Engineer: The target is the polyketide cyclase / dehydrase and lipid transport protein from Janibacter melonis.

Target sequence: MRVGRVDVVDDTFVRGAAEDVRAALDARGLPDPGATGWPRGCGVGEVEDRGPKGVRWVSTGRLVGSMEIWLEPVPGGTLVHHYVRGTGRHPWRSPATLARDHTVGWKRLVHEVKDEIEGRAQSAG

Starting minibinder: MVEFLASTVYVKKDGKKYRVRVFVIRYEGKIYVYAIVDGEIKDEDKVKDDIVDNLVDFMRRMAREVVSEFFGDVEIINNKRVDYYVDR

Predicted complex (target, then binder):
């Protein structure tokens, strides 16, 4: 078993209101990995719903510890912050590999949200 | 310039290293610069790449780089934000 510290931060700008970003994340079932498969290999423990500020939760499985999506209103949109602070656990993958794969999955997902929200703005015109 | 730029740097202060995330946002002809200062870092994989001695000077350099790309009058709003998520 390979075990070690994981500390992920990721920041994404979305041209849209925090409420719209939150709704798009909710529509995908986050933080439950069910429909999206993200967070990969993780279970969802206790969830703290912070309303328009986002969500924090306890993660189990491959990445054990705390995770958060924090939605910060800024000029022109929302900064979507993602944090993981915990421990990677895997038979043959390093904590660094788990963190990198986690971040890649997150970036794919949050950019889908970004494209959806910003596509609405372009269509509305 | 794109509407958003983010950079992670490490700042040394009083013998300790801090992870700082600096953001530049362009909106309605203005440039906004933000910083989030995390607590003392423990992630050795990222410690050695971008260590700066002075965060304020780094933020000013980033703002100047963005302005130089546009060749014109751009209002710069410099906002230093120090938020620690230690009590999350």
């Amino acid at each position: 078993m390979r075990v070690g510290r994981v500390d992920v931060v990721d920041d994404t700008f979305v041209r849209g209101a925090a409420e719209d970003v939150r709704a798009a994340l909710d529509a995908r079932g986050l933080p439950d990995p069910g429909a999206t498969g993200w967070p990969r290999g993780c279970g969802v423990g206790e969830v703290e719903d912070r309303g328009p500020k986002g969500v924090r939760w306890v993660s189990t499985g491959r990445l054990v510890g705390s995770m958060e999506i924090w939605l910060e209103p800024v000029p022109g949109g929302t900064l979507v912050h993602h944090y993981v602070r915990g421990t990677g656990r895997h038979p043959w993958r390093s904590p660094a590999t788990l963190a990198r794969d986690h971040t890649v999955g997150w970036k794919r997902l949050v950019h889908e949200v970004k494209d959806e929200i910003e596509g609405r703005a372009q269509s509305a015109g | 310039m794109v509407e958003f730029l983010a950079s992670t740097v490490y700042v040394k202060k009083d013998g300790k290293k801090y992870r700082v995330r600096v953001f530049v946002i362009r909106y309605e002809g203005k440039i906004y610069v933000y910083a989030i200062v995390d607590g003392e870092i423990k992630d050795e994989d990222k410690v050695k790449d971008d260590i700066v001695d002075n965060l304020v000077d780094f933020m000013r350099r980033m703002a100047r780089e963005v302005v130089s790309e546009f060749f014109g009058d751009v209002e710069i709003i410099n906002n230093k934000r120090v938020d620690y998520y230690v009590d999350r």

Analyst: Every structure and binding outcome here is computed rather than measured.

Engineer: The first step is I41R, in binder strand 4, where the isoleucine has no steady target contact. Would this substitution give a firmer predicted hold?

Analyst: No, a far weaker one, so the start remains the working design. R41 forms a salt bridge with target E72, but the binder shifts. Among other changes, its I25 leaves target F13 and its D87 nears the like-charged target E118. The rearrangement may cost more than the new bridge provides.

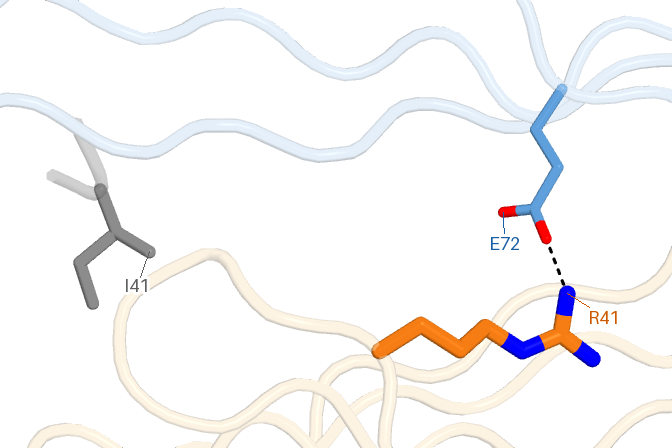
I41R beside target E72, with the old binder laid onto the new pose, the old side chain gray, the new one orange and target residues blue. Dashes in these pictures mark polar contacts in a single prediction; the text follows the consensus of the predictions, so the two can differ.

Engineer: Binder Y27, in strand 2, rests against target P75 and G76. Would Y27R hurt the grip?

Analyst: Yes, predicted binding weakens sharply, and no reliable bound arrangement emerges. An aromatic ring can lie flat against proline and the exposed backbone of glycine, and flexible, charged arginine is probably a poor replacement on this loop.

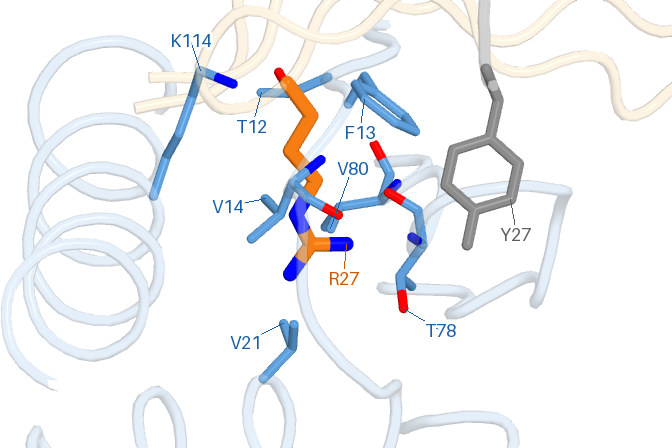
Y27R laid onto the earlier pose, with target residues including F13, V14 and K114.

Engineer: Binder Y34, in strand 3, covers target V74 and P75. What happens to binding with Y34D?

Analyst: It is predicted to fall steeply, and the binder cannot be placed with confidence. Aspartate removes the ring and brings a charge to a nonpolar patch, where shedding its water would likely go uncompensated.

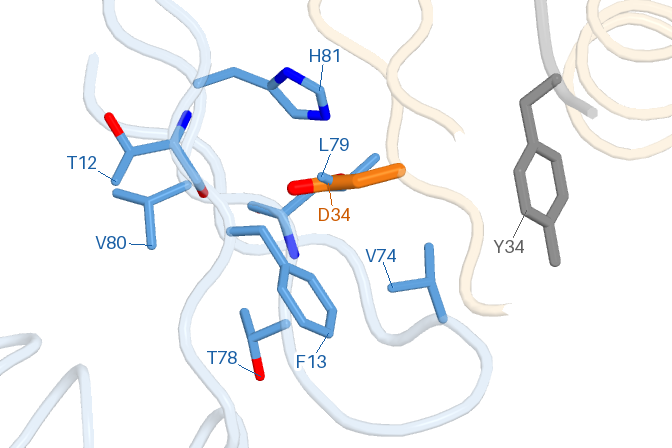
Y34D laid onto the earlier pose, with target residues including F13, V74, L79 and H81.

Engineer: Binder D43 sits in a loop with no lasting target contact. Would passing over D43K mean missing a better binder?

Analyst: No, predicted binding declines. The lysine finds no steady partner either, yet the pose moves. As with I41R, binder I25 loses target F13 and binder D87 approaches target E118. D87 also gains a salt bridge to target R15, which apparently does not make up for the shift.

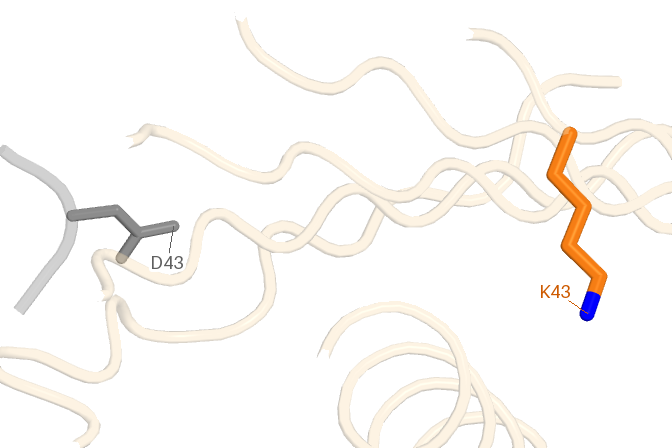
D43K, with the old binder laid onto the new pose and no target residue close enough to draw.

Engineer: Consider D38R, at a binder loop residue that only grazes target V9, Y83 and R85. Does it raise, lower or preserve binding?

Analyst: It greatly lowers predicted binding and leaves the pose uncertain. Reversing the charge near target R85 may create repulsion, or the loop may need aspartate for its shape. Such light contacts cannot settle which.

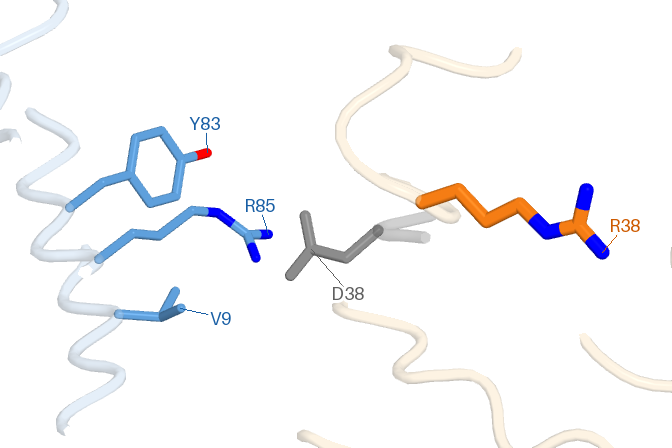
D38R with target V9, Y83 and R85.

Engineer: Binder K48, in strand 5, makes no consistent contact with the target. Assess whether K48Y damages binding.

Analyst: It doesn't; predicted binding improves, and K48Y joins the working design. The tyrosine has no steady target contact either, but the pose shifts and binder K42 gains a salt bridge to target E72. Binder R88 loses both an unfavorable approach to target R56 and a salt bridge to target E68, while binder R21 packs less against target D11. The benefit seems indirect, perhaps from better charge pairing overall.

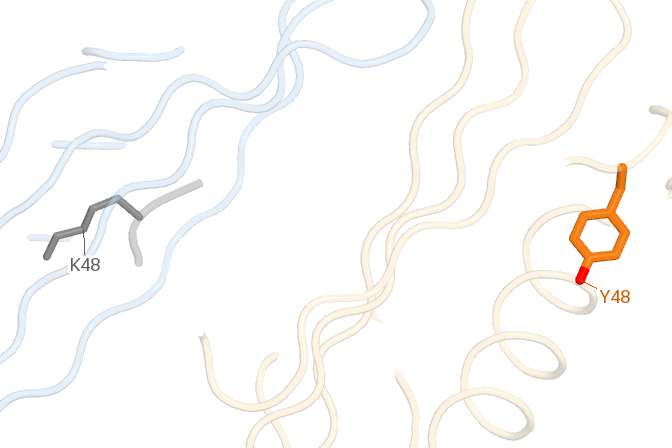
K48Y, with the old binder laid onto the new pose and no target residue within drawing range.

Engineer: Binder R19, in strand 2, forms a salt bridge with target D7 and leans on target V9. With R19V, would the working design hold on more firmly?

Analyst: No, much less firmly in the prediction. Valine keeps neither contact, and nearby binder R21 loses its hydrogen bond and packing with target Y83. A short, neutral side chain presumably lacks both the reach and the charge to secure this end of the interface.

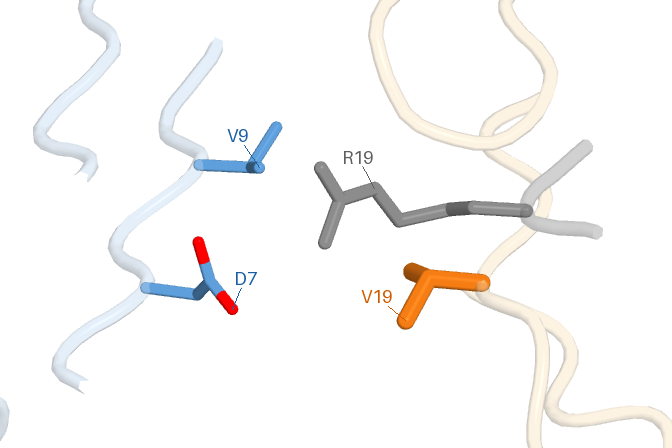
R19V with target D7 and V9.

Engineer: Binder E44 is a loop residue with no regular target partner. Would E44F hurt the grip?

Analyst: Yes, modelled binding is far weaker. Phenylalanine finds no partner, and the bridge from binder K42 to target E72 disappears, although binder I41 now meets target W70 and binder D87 pairs with target K114. The glutamate may help arrange the loop next to K42.

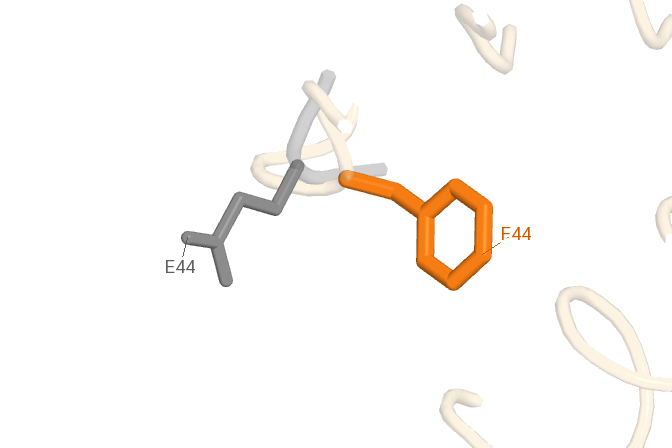
E44F, with no target residue near enough to show.

Engineer: Back at binder Y34, whose ring lies over target V74 and P75, what happens with Y34T?

Analyst: Expected binding drops a long way, with no dependable pose. Threonine is neutral and suits strands, so the aspartate result was probably about more than charge. Both substitutions remove the broad ring that covers this patch.

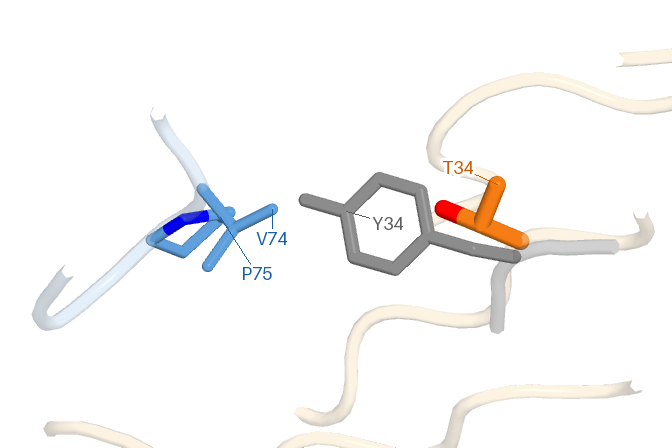
Y34T laid onto the earlier pose, with target V74 and P75.

Engineer: R19Y replaces the binder arginine that reaches target D7 and V9. Would leaving it out mean missing a better binder?

Analyst: No, computed binding declines markedly. Tyrosine only brushes target D7, and binder R21 again loses its hold on target Y83. Since a small and a large neutral residue both fare badly, the long, positively charged side chain is likely what matters.

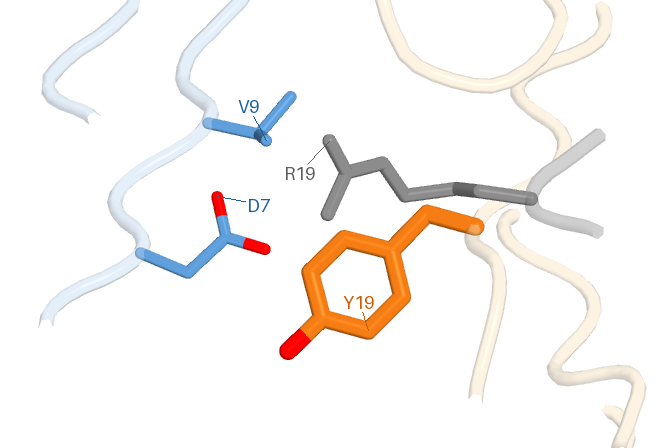
R19Y with target D7 and V9.

Engineer: Consider Y27V, where the binder's tyrosine lies against target P75 and G76. Does binding rise, fall or hold?

Analyst: It is predicted to fall heavily, and no convincing complex forms. Valine is hydrophobic but probably too short to cover the loop. Together with Y27R, this suggests that neither nonpolar character nor length alone replaces the ring.

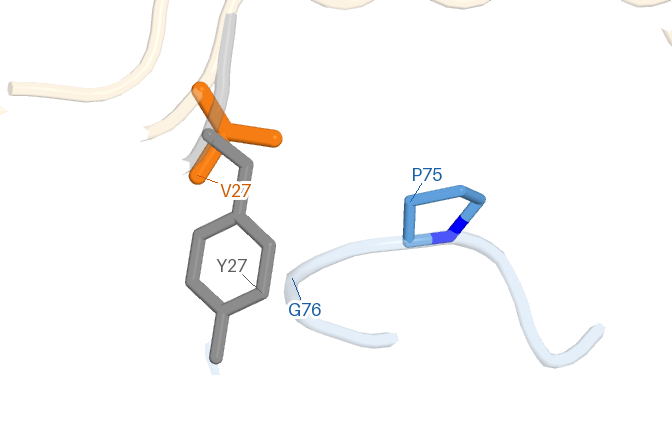
Y27V with target P75 and G76.

Engineer: Binder I25, in strand 2, touches target V74 in the working design. Does I25T damage binding?

Analyst: It does; predicted binding suffers badly, and the binder's placement becomes unreliable. Threonine keeps the branched shape but is smaller and carries a hydroxyl, which likely spoils a snug nonpolar contact.

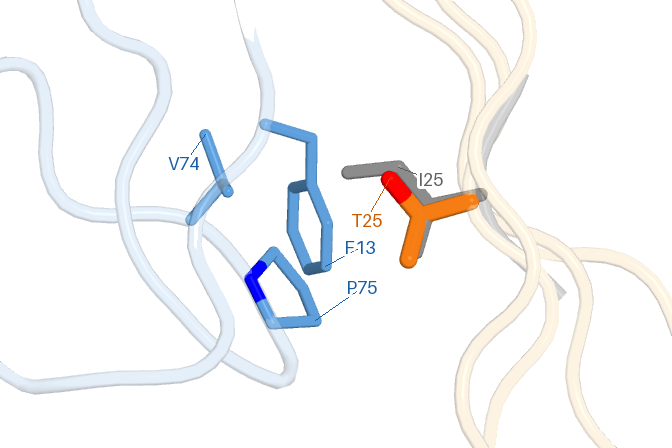
I25T laid onto the earlier pose, with target F13, V74 and P75.

Engineer: Binder R21, in strand 2, has several target partners: a salt bridge to D11, hydrogen bonds to H81 and Y83, and packing against V9 and Y83. Would R21F hold on more firmly?

Analyst: No, the expected hold is far looser, without a trustworthy pose. Phenylalanine offers packing surface but cannot supply the salt bridge or the hydrogen bonds, so it probably leaves this polar part of the target unsatisfied.

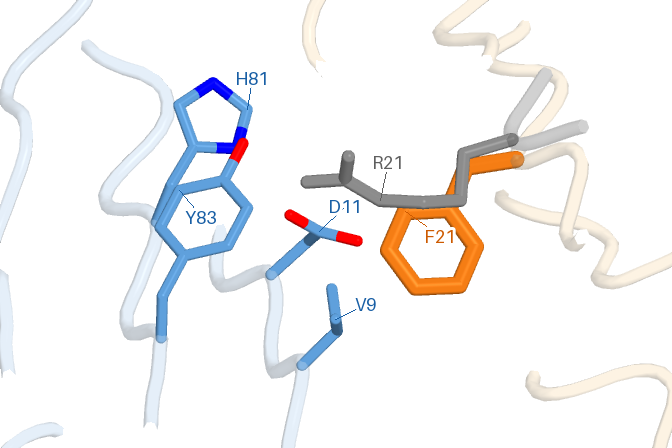
R21F laid onto the earlier pose, with target V9, D11, H81 and Y83.

Engineer: Binder V82, in strand 6, has no steady target contact. Would V82S hurt the grip?

Analyst: No, predicted binding improves, so the working design now carries V82S alongside K48Y. Serine makes no steady target contact itself, but the backbone of binder G39 gains a hydrogen bond to target Y83. A small adjustment within the binder may bring that loop into position, though the contacts do not show how.

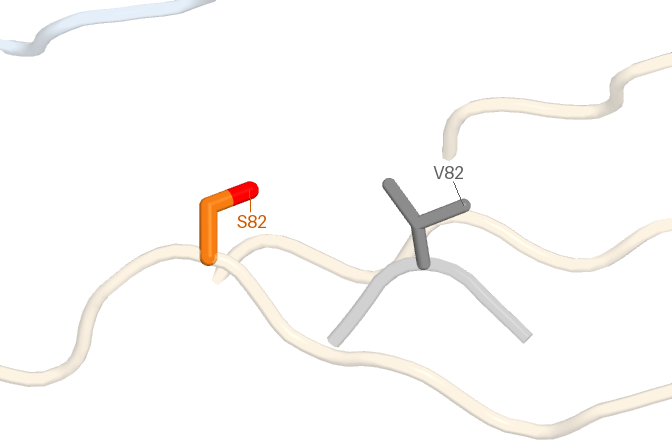
V82S, with the old binder laid onto the new pose and no target residue close enough to appear.

Engineer: Next is Y34R, replacing the binder ring on target V74 and P75. What happens to binding?

Analyst: Predicted binding decreases greatly. Arginine forms a salt bridge with target E72 and still touches V74, but no longer covers P75. Binder R21 and G39 also lose their hydrogen bonds to target Y83. All three replacements here point to a need for the ring, even when a new charge pair is available.

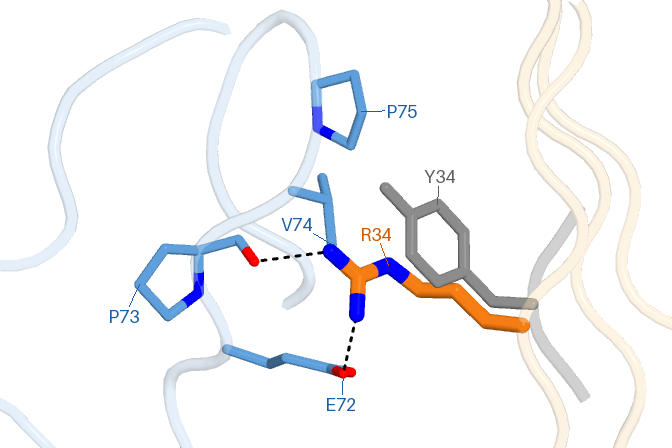
Y34R with target E72, P73, V74 and P75.

Engineer: Binder I36, in strand 3, sits against target W70. Would skipping I36Y mean missing a better binder?

Analyst: No, modelled binding is much poorer, and the pose is unresolved. An aromatic residue can pair well with tryptophan, but here the longer, rigid tyrosine may crowd a space that isoleucine already fills.

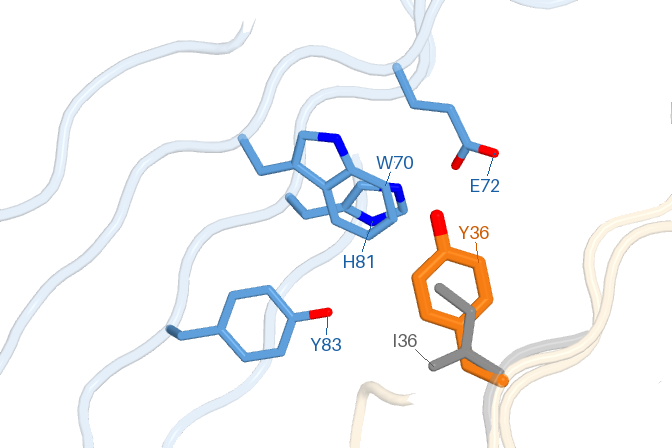
I36Y laid onto the earlier pose, with target W70, E72, H81 and Y83.

Engineer: Consider F23Y, in binder strand 2, where phenylalanine nestles against target D11, L79 and H81. Does it raise, lower or preserve binding?

Analyst: It lowers predicted binding severely, leaving no well-defined complex. The only addition is a hydroxyl, which suggests a tight site with no room for it or no suitably placed hydrogen-bond partner.

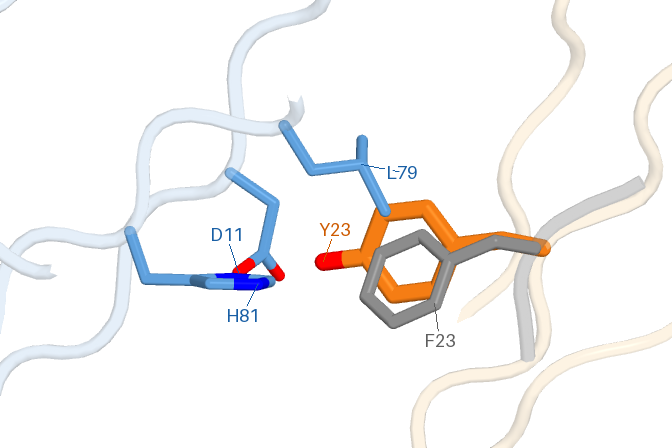
F23Y laid onto the earlier pose, with target D11, L79 and H81.

Engineer: Which design comes out best overall?

Analyst: The one carrying K48Y and V82S. It is predicted to bind far better than the start, and its modelled interface is confident.

Final sequence: MVEFLASTVYVKKDGKKYRVRVFVIRYEGKIYVYAIVDGEIKDEDKVYDDIVDNLVDFMRRMAREVVSEFFGDVEIINNKRSDYYVDR

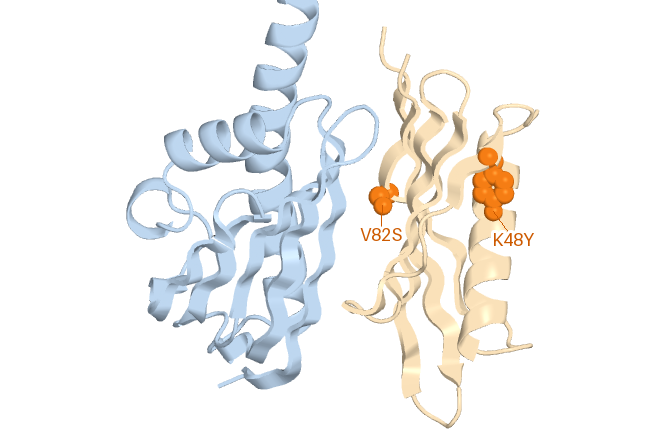
The whole final complex, with the target pale blue, the binder pale orange and the K48Y and V82S side chains as orange spheres.

Engineer: What does this target want from a binder?

Analyst: The predictions favor a sheet face that combines charge pairing with closely fitted nonpolar packing. On the polar side, they favor arginines at binder positions 19 and 21, facing target D7 and D11, with R21 also engaging target Y83. For packing, they favor binder F23 against target L79 and H81, binder I25 against target V74, and binder I36 against target W70. Tyrosines at binder positions 27 and 34 cover the target's V74 to G76 loop.

Other contacts appear in the final model but are not tested by substitution. Binder F4 meets target F13 and L79, binder Y32 meets target P75, and binder Y85 meets target F13 and K114. Binder K42 and D87 pair with target E72 and R15 respectively, and the backbone of binder G39 bonds to target Y83.

The predictions disfavor neutralizing the two arginines, trading the two tyrosines for small or charged residues, adding polarity or bulk to the fitted nonpolar positions, and reversing the charge of binder D38. Both gains, Y48 and S82, lie outside the binder's contact surface, but such positions are not automatically safe, as I41R, D43K and E44F show. The favored approach is to preserve the central contacts and judge outlying substitutions by their effect on the whole interface, since a new salt bridge alone does not ensure better predicted binding.